Designing a minibinder against biotin carboxyl carrier protein

The surface covered by the binder has two parts: an exposed strand with a neighboring helix near the target's N-terminus, and a patch of loops and strands in its C-terminal domain. The target is the biotin carboxyl carrier protein of bacterial acetyl-CoA carboxylase, and the binder is a 74-residue miniprotein. All structures and outcomes here are model predictions, and none comes from an experiment.

Target sequence: MYSIEEIKELIQAVDDSSVGELEIRNDMKEKVTIRKESAMRPVAQQAVEPAPQPVAQPSPQPAETKKESAPEGSEEKNNESNYHEITSPMVGTFYRSPSPEAGAYVEKGATIKPNTIVCIVEAMKLMNELEAEVSGEIAEILVEDGELVEYGQPLFRVNPS

Starting binder: GFYDIVLTINIRRENGDVYTAEIDREGTLYIQAYIREPNEKKEREALNIIELALRLNGLKVKKIKIERYYRPPP

Co-folded model of the target and the binder:
């Protein structure tokens, strides 16, 4: 299945990361498992809780969600949620077009449908085309080409229809 | 289901976070993450290893869907 060089590359990637175990399985019942030696400690008892559920549930966000609008830049019209925001499904690099030579998928004012591709979020060296998943009109594009975006970060505002 | 899964990749980090990735014949990569809290650097680490596994198997991704499930700390 894998050459020795490919296996070494997988081992190096695991070793260079905080990953303790990697398993890859294909549809031909072939499987490779790579574990760090520290992760092979036989004792999982420290990770095993006999009584479930300590309650210290993570306080999800002590962080205040919004920073004070300092910069002017926009106004805030009223901010009733009259807009729908299209957000990033993952960390990656934002691009408005599939290539430098192609035009942007959408511009401000463009009409979109749920299956309209609005941008790419590049992750893992893979270009992920993002669908709008709503119908409406692009009211604002919140991110610039080449900018790193985070999971859940708003990318577009849409006037839904 | 209707999926024809070609490759499955399971990642467990030393802190107990888990990523399970599956790719179908149409190039859709489905990722389920069971993690304690969002962490952009650690998510990027996991995604890079997933990409390496896909590349070594000659698989091209056309779409990625990620679902994240947050677990309390131990």
């Amino acid at each position: 299945m894998y050459s020795i060089e490919e296996i070494k590359e997988l081992i190096q990637a695991v070793d260079d990361s905080s990953v303790g175990e990697l398993e890859i399985r294909n549809d031909m019942k072939e499987k490779v498992t790579i574990r760090k030696e520290s992760a092979m400690r036989p004792v999982a008892q420290q990770a095993v809780e006999p009584a479930p559920q300590p309650v210290a549930q993570p306080s999800p966000q002590p962080a205040e969600t919004k920073k004070e609008s300092a910069p002017e830049g926009s106004e805030e019209k009223n901010n009733e949620s009259n807009y729908h925001e299209i957000t990033s499904p993952m960390v990656g690099t934002f691009y408005r077009s599939p290539s430098p030579e192609a035009g942007a998928y959408v511009e401000k004012g463009a009409t979109i449908k749920p299956n309209t591709i609005v941008c790419i979020v590049e992750a893992m060296k893979l270009m992920n085309e993002l669908e709008a998943e709503v119908s409406g009109e692009i009211a604002e594009i919140l991110v610039e080409d080449g900018e790193l975006v985070e999971y859940g970060q708003p990318l577009f505002r849409v006037n839904p229809s | 289901g209707f999926y024809d899964i070609v490759l499955t990749i399971n990642i467990r980090r030393e802190n107990g976070d888990v990523y399970t990735a599956e790719i179908d014949r149409e190039g859709t990569l489905y990722i389920q993450a069971y993690i304690r809290e969002p962490n952009e650097k650690k998510e990027r680490e996991a995604l890079n290893i997933i990409e390496l596994a896909l590349r070594l198997n000659g698989l091209k991704v056309k779409k990625i869907k990620i679902e994240r499930y947050y677990r309390p700390p131990p």

Each variant makes one replacement in the current lead, which at first is the starting binder.

1. Binder E14, in a loop, forms a backbone hydrogen bond with target S18 and a salt bridge with target K36. What does E14L do? Prediction: The variant is expected to bind about as well as the current lead, which stays. Leucine keeps the backbone bond and rests against target G20 and A39, perhaps offsetting the lost salt bridge.

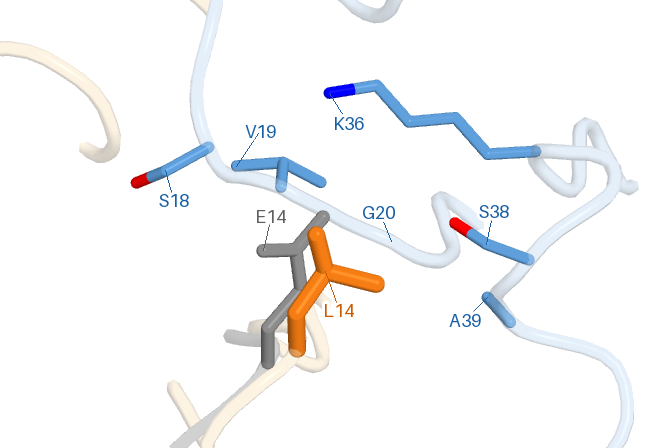
E14L beside target S18, G20, K36 and A39, with the old side chain gray, the new one orange and target residues blue. Each close-up shows one of several predicted models, with close polar atoms joined by dashes; only those that persist from model to model count as bonds in the text.

2. Binder K63, in the fourth strand, only grazes target E131. How does K63R fare? Prediction: No real change in binding is expected. Arginine finds no lasting partner, and the binder shifts, losing contacts with target P89, V91 and N128. Why these losses cost so little is unclear.

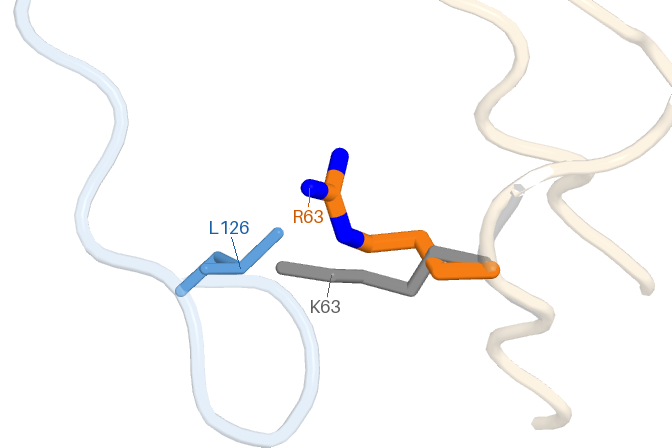
K63R near target L126, with the old binder overlaid on the new pose.

3. In the helix, binder E40 touches target V91 and the like-charged E150. What follows from E40K? Prediction: Expected binding stays about level. Lysine forms a salt bridge with E150 but leaves V91, while binder E14 gains a hydrogen bond to target S38. The charge pair may be too exposed to water to add much.

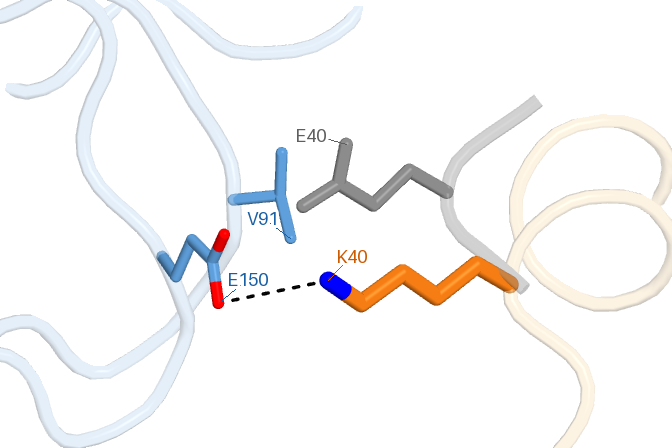
E40K with target V91 and E150.

4. Binder R71, in the fourth strand, has no steady contact with the target. Does R71M matter? Prediction: This variant is expected to be a comparable binder. Methionine also stays clear of the target, which probably explains the tolerance. Elsewhere, binder I49 reaches target V14, and binder R68 loses its hydrogen bond to target P89.

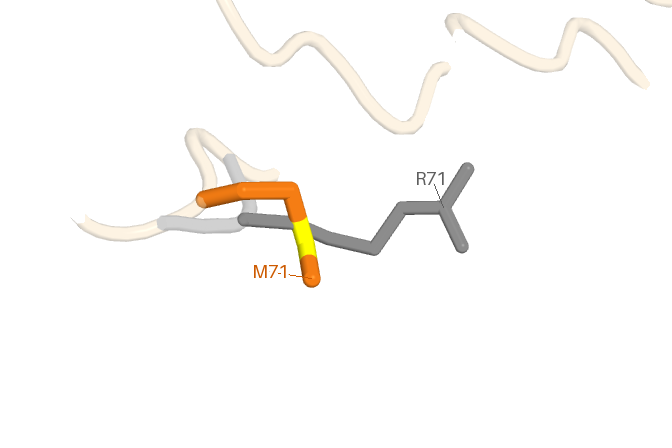
R71M, with no target residue close enough to draw.

5. Binder L47, in the helix, lies against target M90 and M124. What happens with L47Q? Prediction: Binding is expected to be much the same. Glutamine keeps M124 but not M90, and binder E14 loses its contacts with target S18 and K36. Position 47 apparently does not require a fully nonpolar side chain.

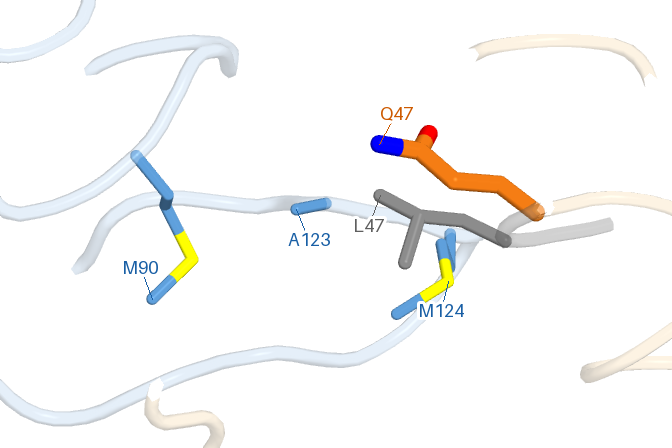
L47Q with target M90, A123 and M124.

6. Binder R13, in the first strand, leans on target V19. What is the effect of R13F? Prediction: The variant is expected to be a stronger binder and becomes the current lead. Phenylalanine touches both S18 and V19 of the target, although binder V61 loses contact with target L126. A rigid, nonpolar ring plausibly covers this spot better than a flexible, charged chain.

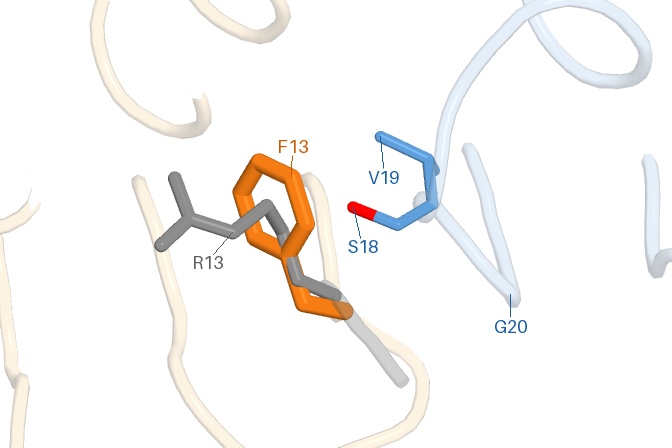
R13F with target S18, V19 and G20.

7. Binder F2, in the N-terminal loop, makes no lasting target contact. What comes of F2Y? Prediction: The variant is expected to roughly match the current lead, which keeps R13F as its only replacement. Tyrosine makes no steady contact either, so its added hydroxyl seems to have nothing to engage.

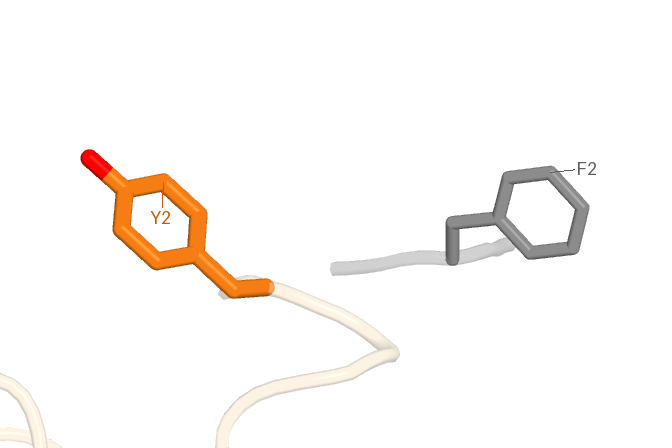
F2Y, with the old binder overlaid on the new pose and no target residue in range.

8. Binder R25, in a loop, forms a salt bridge with target D27. How does R25A compare? Prediction: It is expected to be neither a stronger nor a weaker binder. Alanine loses the bridge and gains no partner, suggesting that this charge pair contributes little.

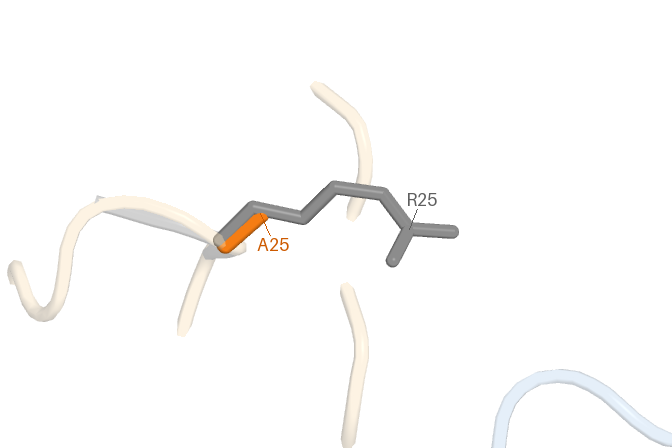
R25A, with the old binder overlaid on the new pose and no target residue near enough to show.

9. In the fourth strand, binder R68 hydrogen-bonds to the backbone of target P89 and rests on target Y151. What does R68K change? Prediction: Little difference in binding is expected. Lysine keeps both interactions, so either long, basic side chain seems to serve. Elsewhere the binder adds contacts with target M90, L126 and Y151, while its R44 leaves target M124.

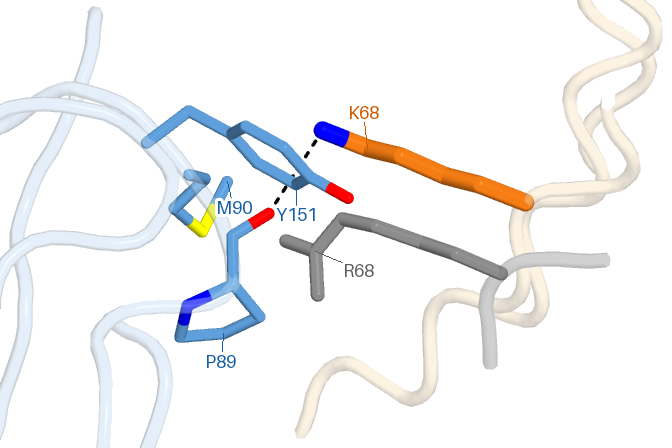
R68K with target P89, M90 and Y151.

10. Binder E45, in the helix, touches target S17 and hydrogen-bonds to the backbone and side chain of target S18. What results from E45K? Prediction: A weaker binder is expected, so E45 stays. Lysine still touches S17 but trades the S18 bonds for one to the backbone of target A13. Binder V61 regains target L126, but contacts with target V19, M124 and K125 disappear. The likely cause is that lysine cannot accept hydrogen bonds from S18 as a carboxylate can.

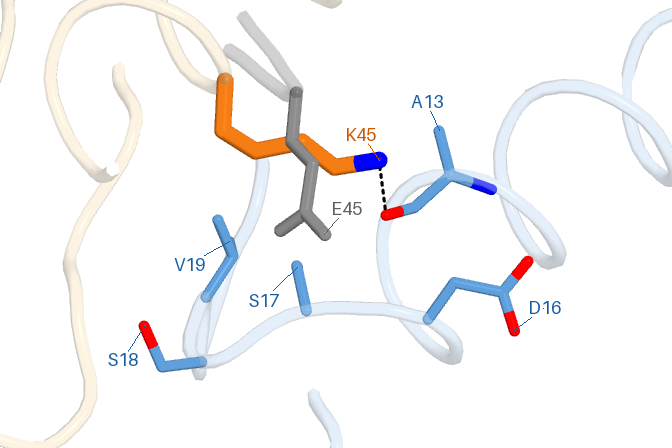
E45K with target A13, S17, S18 and V19.

11. Binder I5, in the loop before the first strand, just brushes target D27. How does I5N perform? Prediction: The variant is expected to bind on a par with the current lead. The binder shifts, and asparagine hydrogen-bonds to target N128. Lost contacts with target M124, K125 and L126 may cancel any benefit.

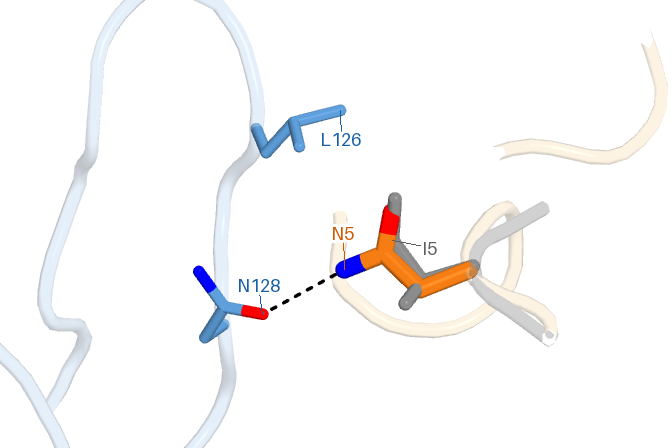
I5N with target L126 and N128, the old binder overlaid on the new pose.

12. With F13 now beside it, binder E14 still contacts target S18 and forms a salt bridge with target K36. What does E14L do here? Prediction: This time it is expected to give a stronger binder, and the current lead now carries both R13F and E14L. Leucine keeps the backbone bond to S18 and nestles against target S18, G20 and A39, whereas in variant 1 it did not pack against S18. F13 and L14 may form a joint nonpolar patch, which would explain why the outcome depends on the neighbor.

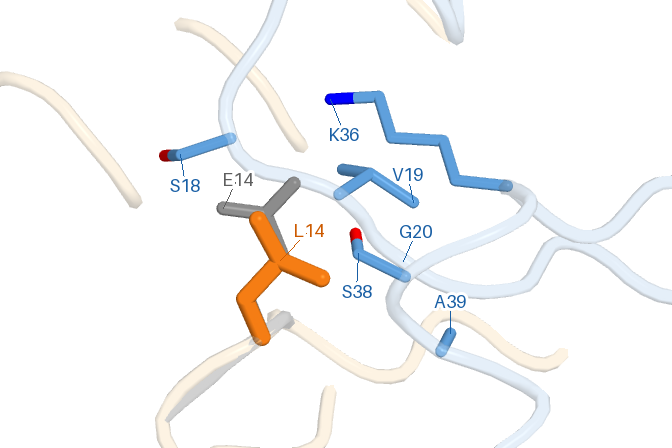
E14L with target S18, G20, K36 and A39, the old binder overlaid on the new pose.

13. Binder F13 covers target S18 and V19 from the first strand. What about F13M? Prediction: The result is expected to be a weaker binder, and F13 is retained. Methionine touches the same residues, while the binder shifts and its I49 reaches target V14. The contacts alone do not explain the drop, but the preference for phenylalanine over both arginine and methionine suggests that a rigid ring matters.

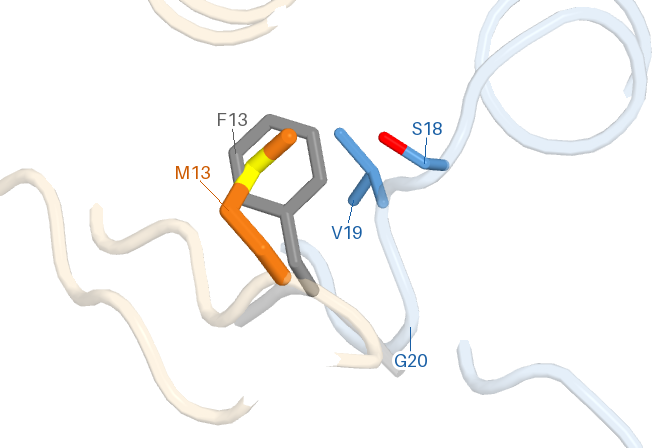
F13M with target S18, V19 and G20.

14. Binder F2 still has no steady partner in its terminal loop. How does F2Y fare alongside F13 and L14? Prediction: Again, essentially unchanged binding is expected. Binder R12 gains a contact with target P52, but the tyrosine forms none that lasts, consistent with a position outside the interface.

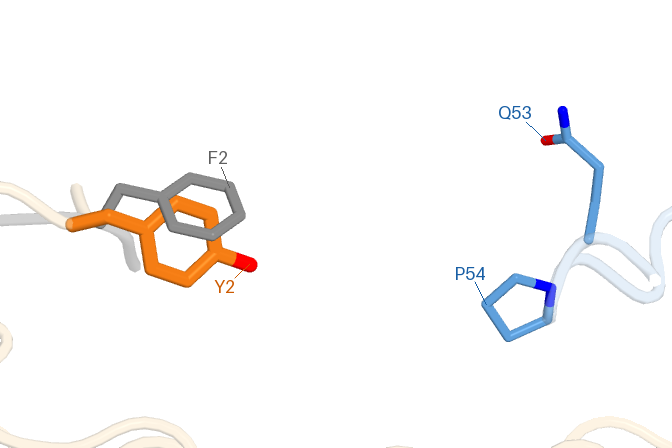
F2Y with target Q53 and P54.

15. Binder I66, in the fourth strand, lightly touches target P89 and M90. What is the outcome of I66M? Prediction: The variant is expected to be a weaker binder and is set aside. Methionine grazes only M90 and the binder shifts, with its R44 leaving target M124 and its I64 leaving target L126. Beta-branched isoleucine may brace the strand and so position its neighbors.

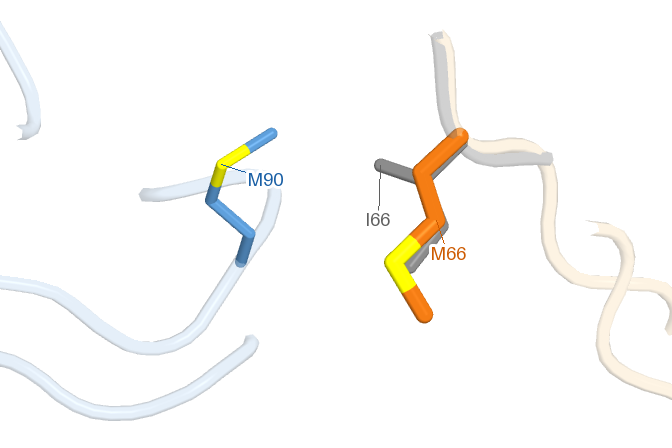
I66M with target M90, the old binder overlaid on the new pose.

16. In the first strand, binder N10 hydrogen-bonds to target E23 both backbone to backbone and through a side chain. What does N10S do? Prediction: A binder of similar strength is expected, and the current lead stands. Serine keeps only the backbone pairing, which suggests that the side-chain bond is dispensable.

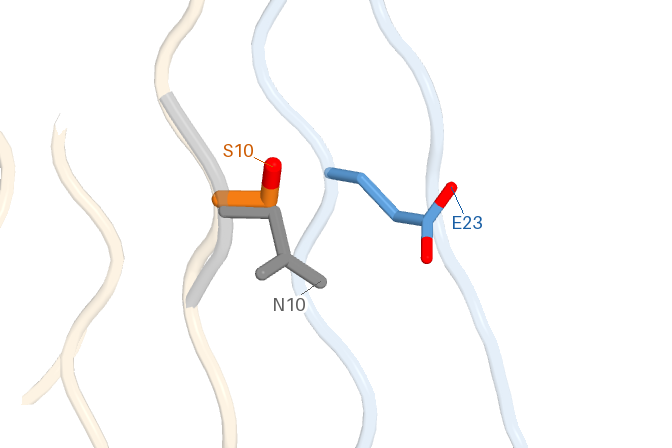
N10S with target E23.

The best design overall is variant 12, carrying R13F and E14L. It is expected to be a far stronger binder than the starting design, and its interface is predicted with confidence.

Final binder: GFYDIVLTINIRFLNGDVYTAEIDREGTLYIQAYIREPNEKKEREALNIIELALRLNGLKVKKIKIERYYRPPP

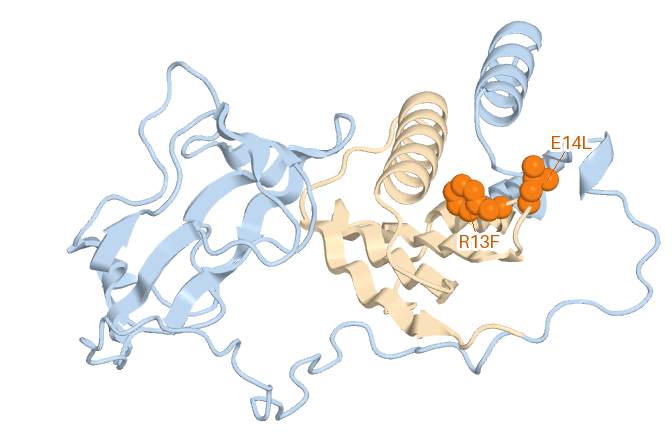
The whole final complex, with the target pale blue, the binder pale orange and the side chains that differ from the start as orange spheres.

What the predictions favor against this target is a binder strand paired backbone to backbone with target G20 to D27, next to a helix whose nonpolar I49, L52, A53 and L56 cover target L10, A13, V19, L22 and I24. These features carry much of the modelled interface, although those helix residues are never varied. The clearest preferences gather around target S18 and V19: an aromatic ring at binder position 13, leucine at 14 once that ring is present, and a hydrogen-bond acceptor such as glutamate at 45.

On the C-terminal patch, the predictions favor keeping isoleucine at binder position 66, near I64, which meets target M90, L126 and N128. Either arginine or lysine suits position 68. They argue against methionine at 13 or 66 and lysine at 45, and show little to gain from adding a salt bridge to target E150 or changing binder positions 2 and 71.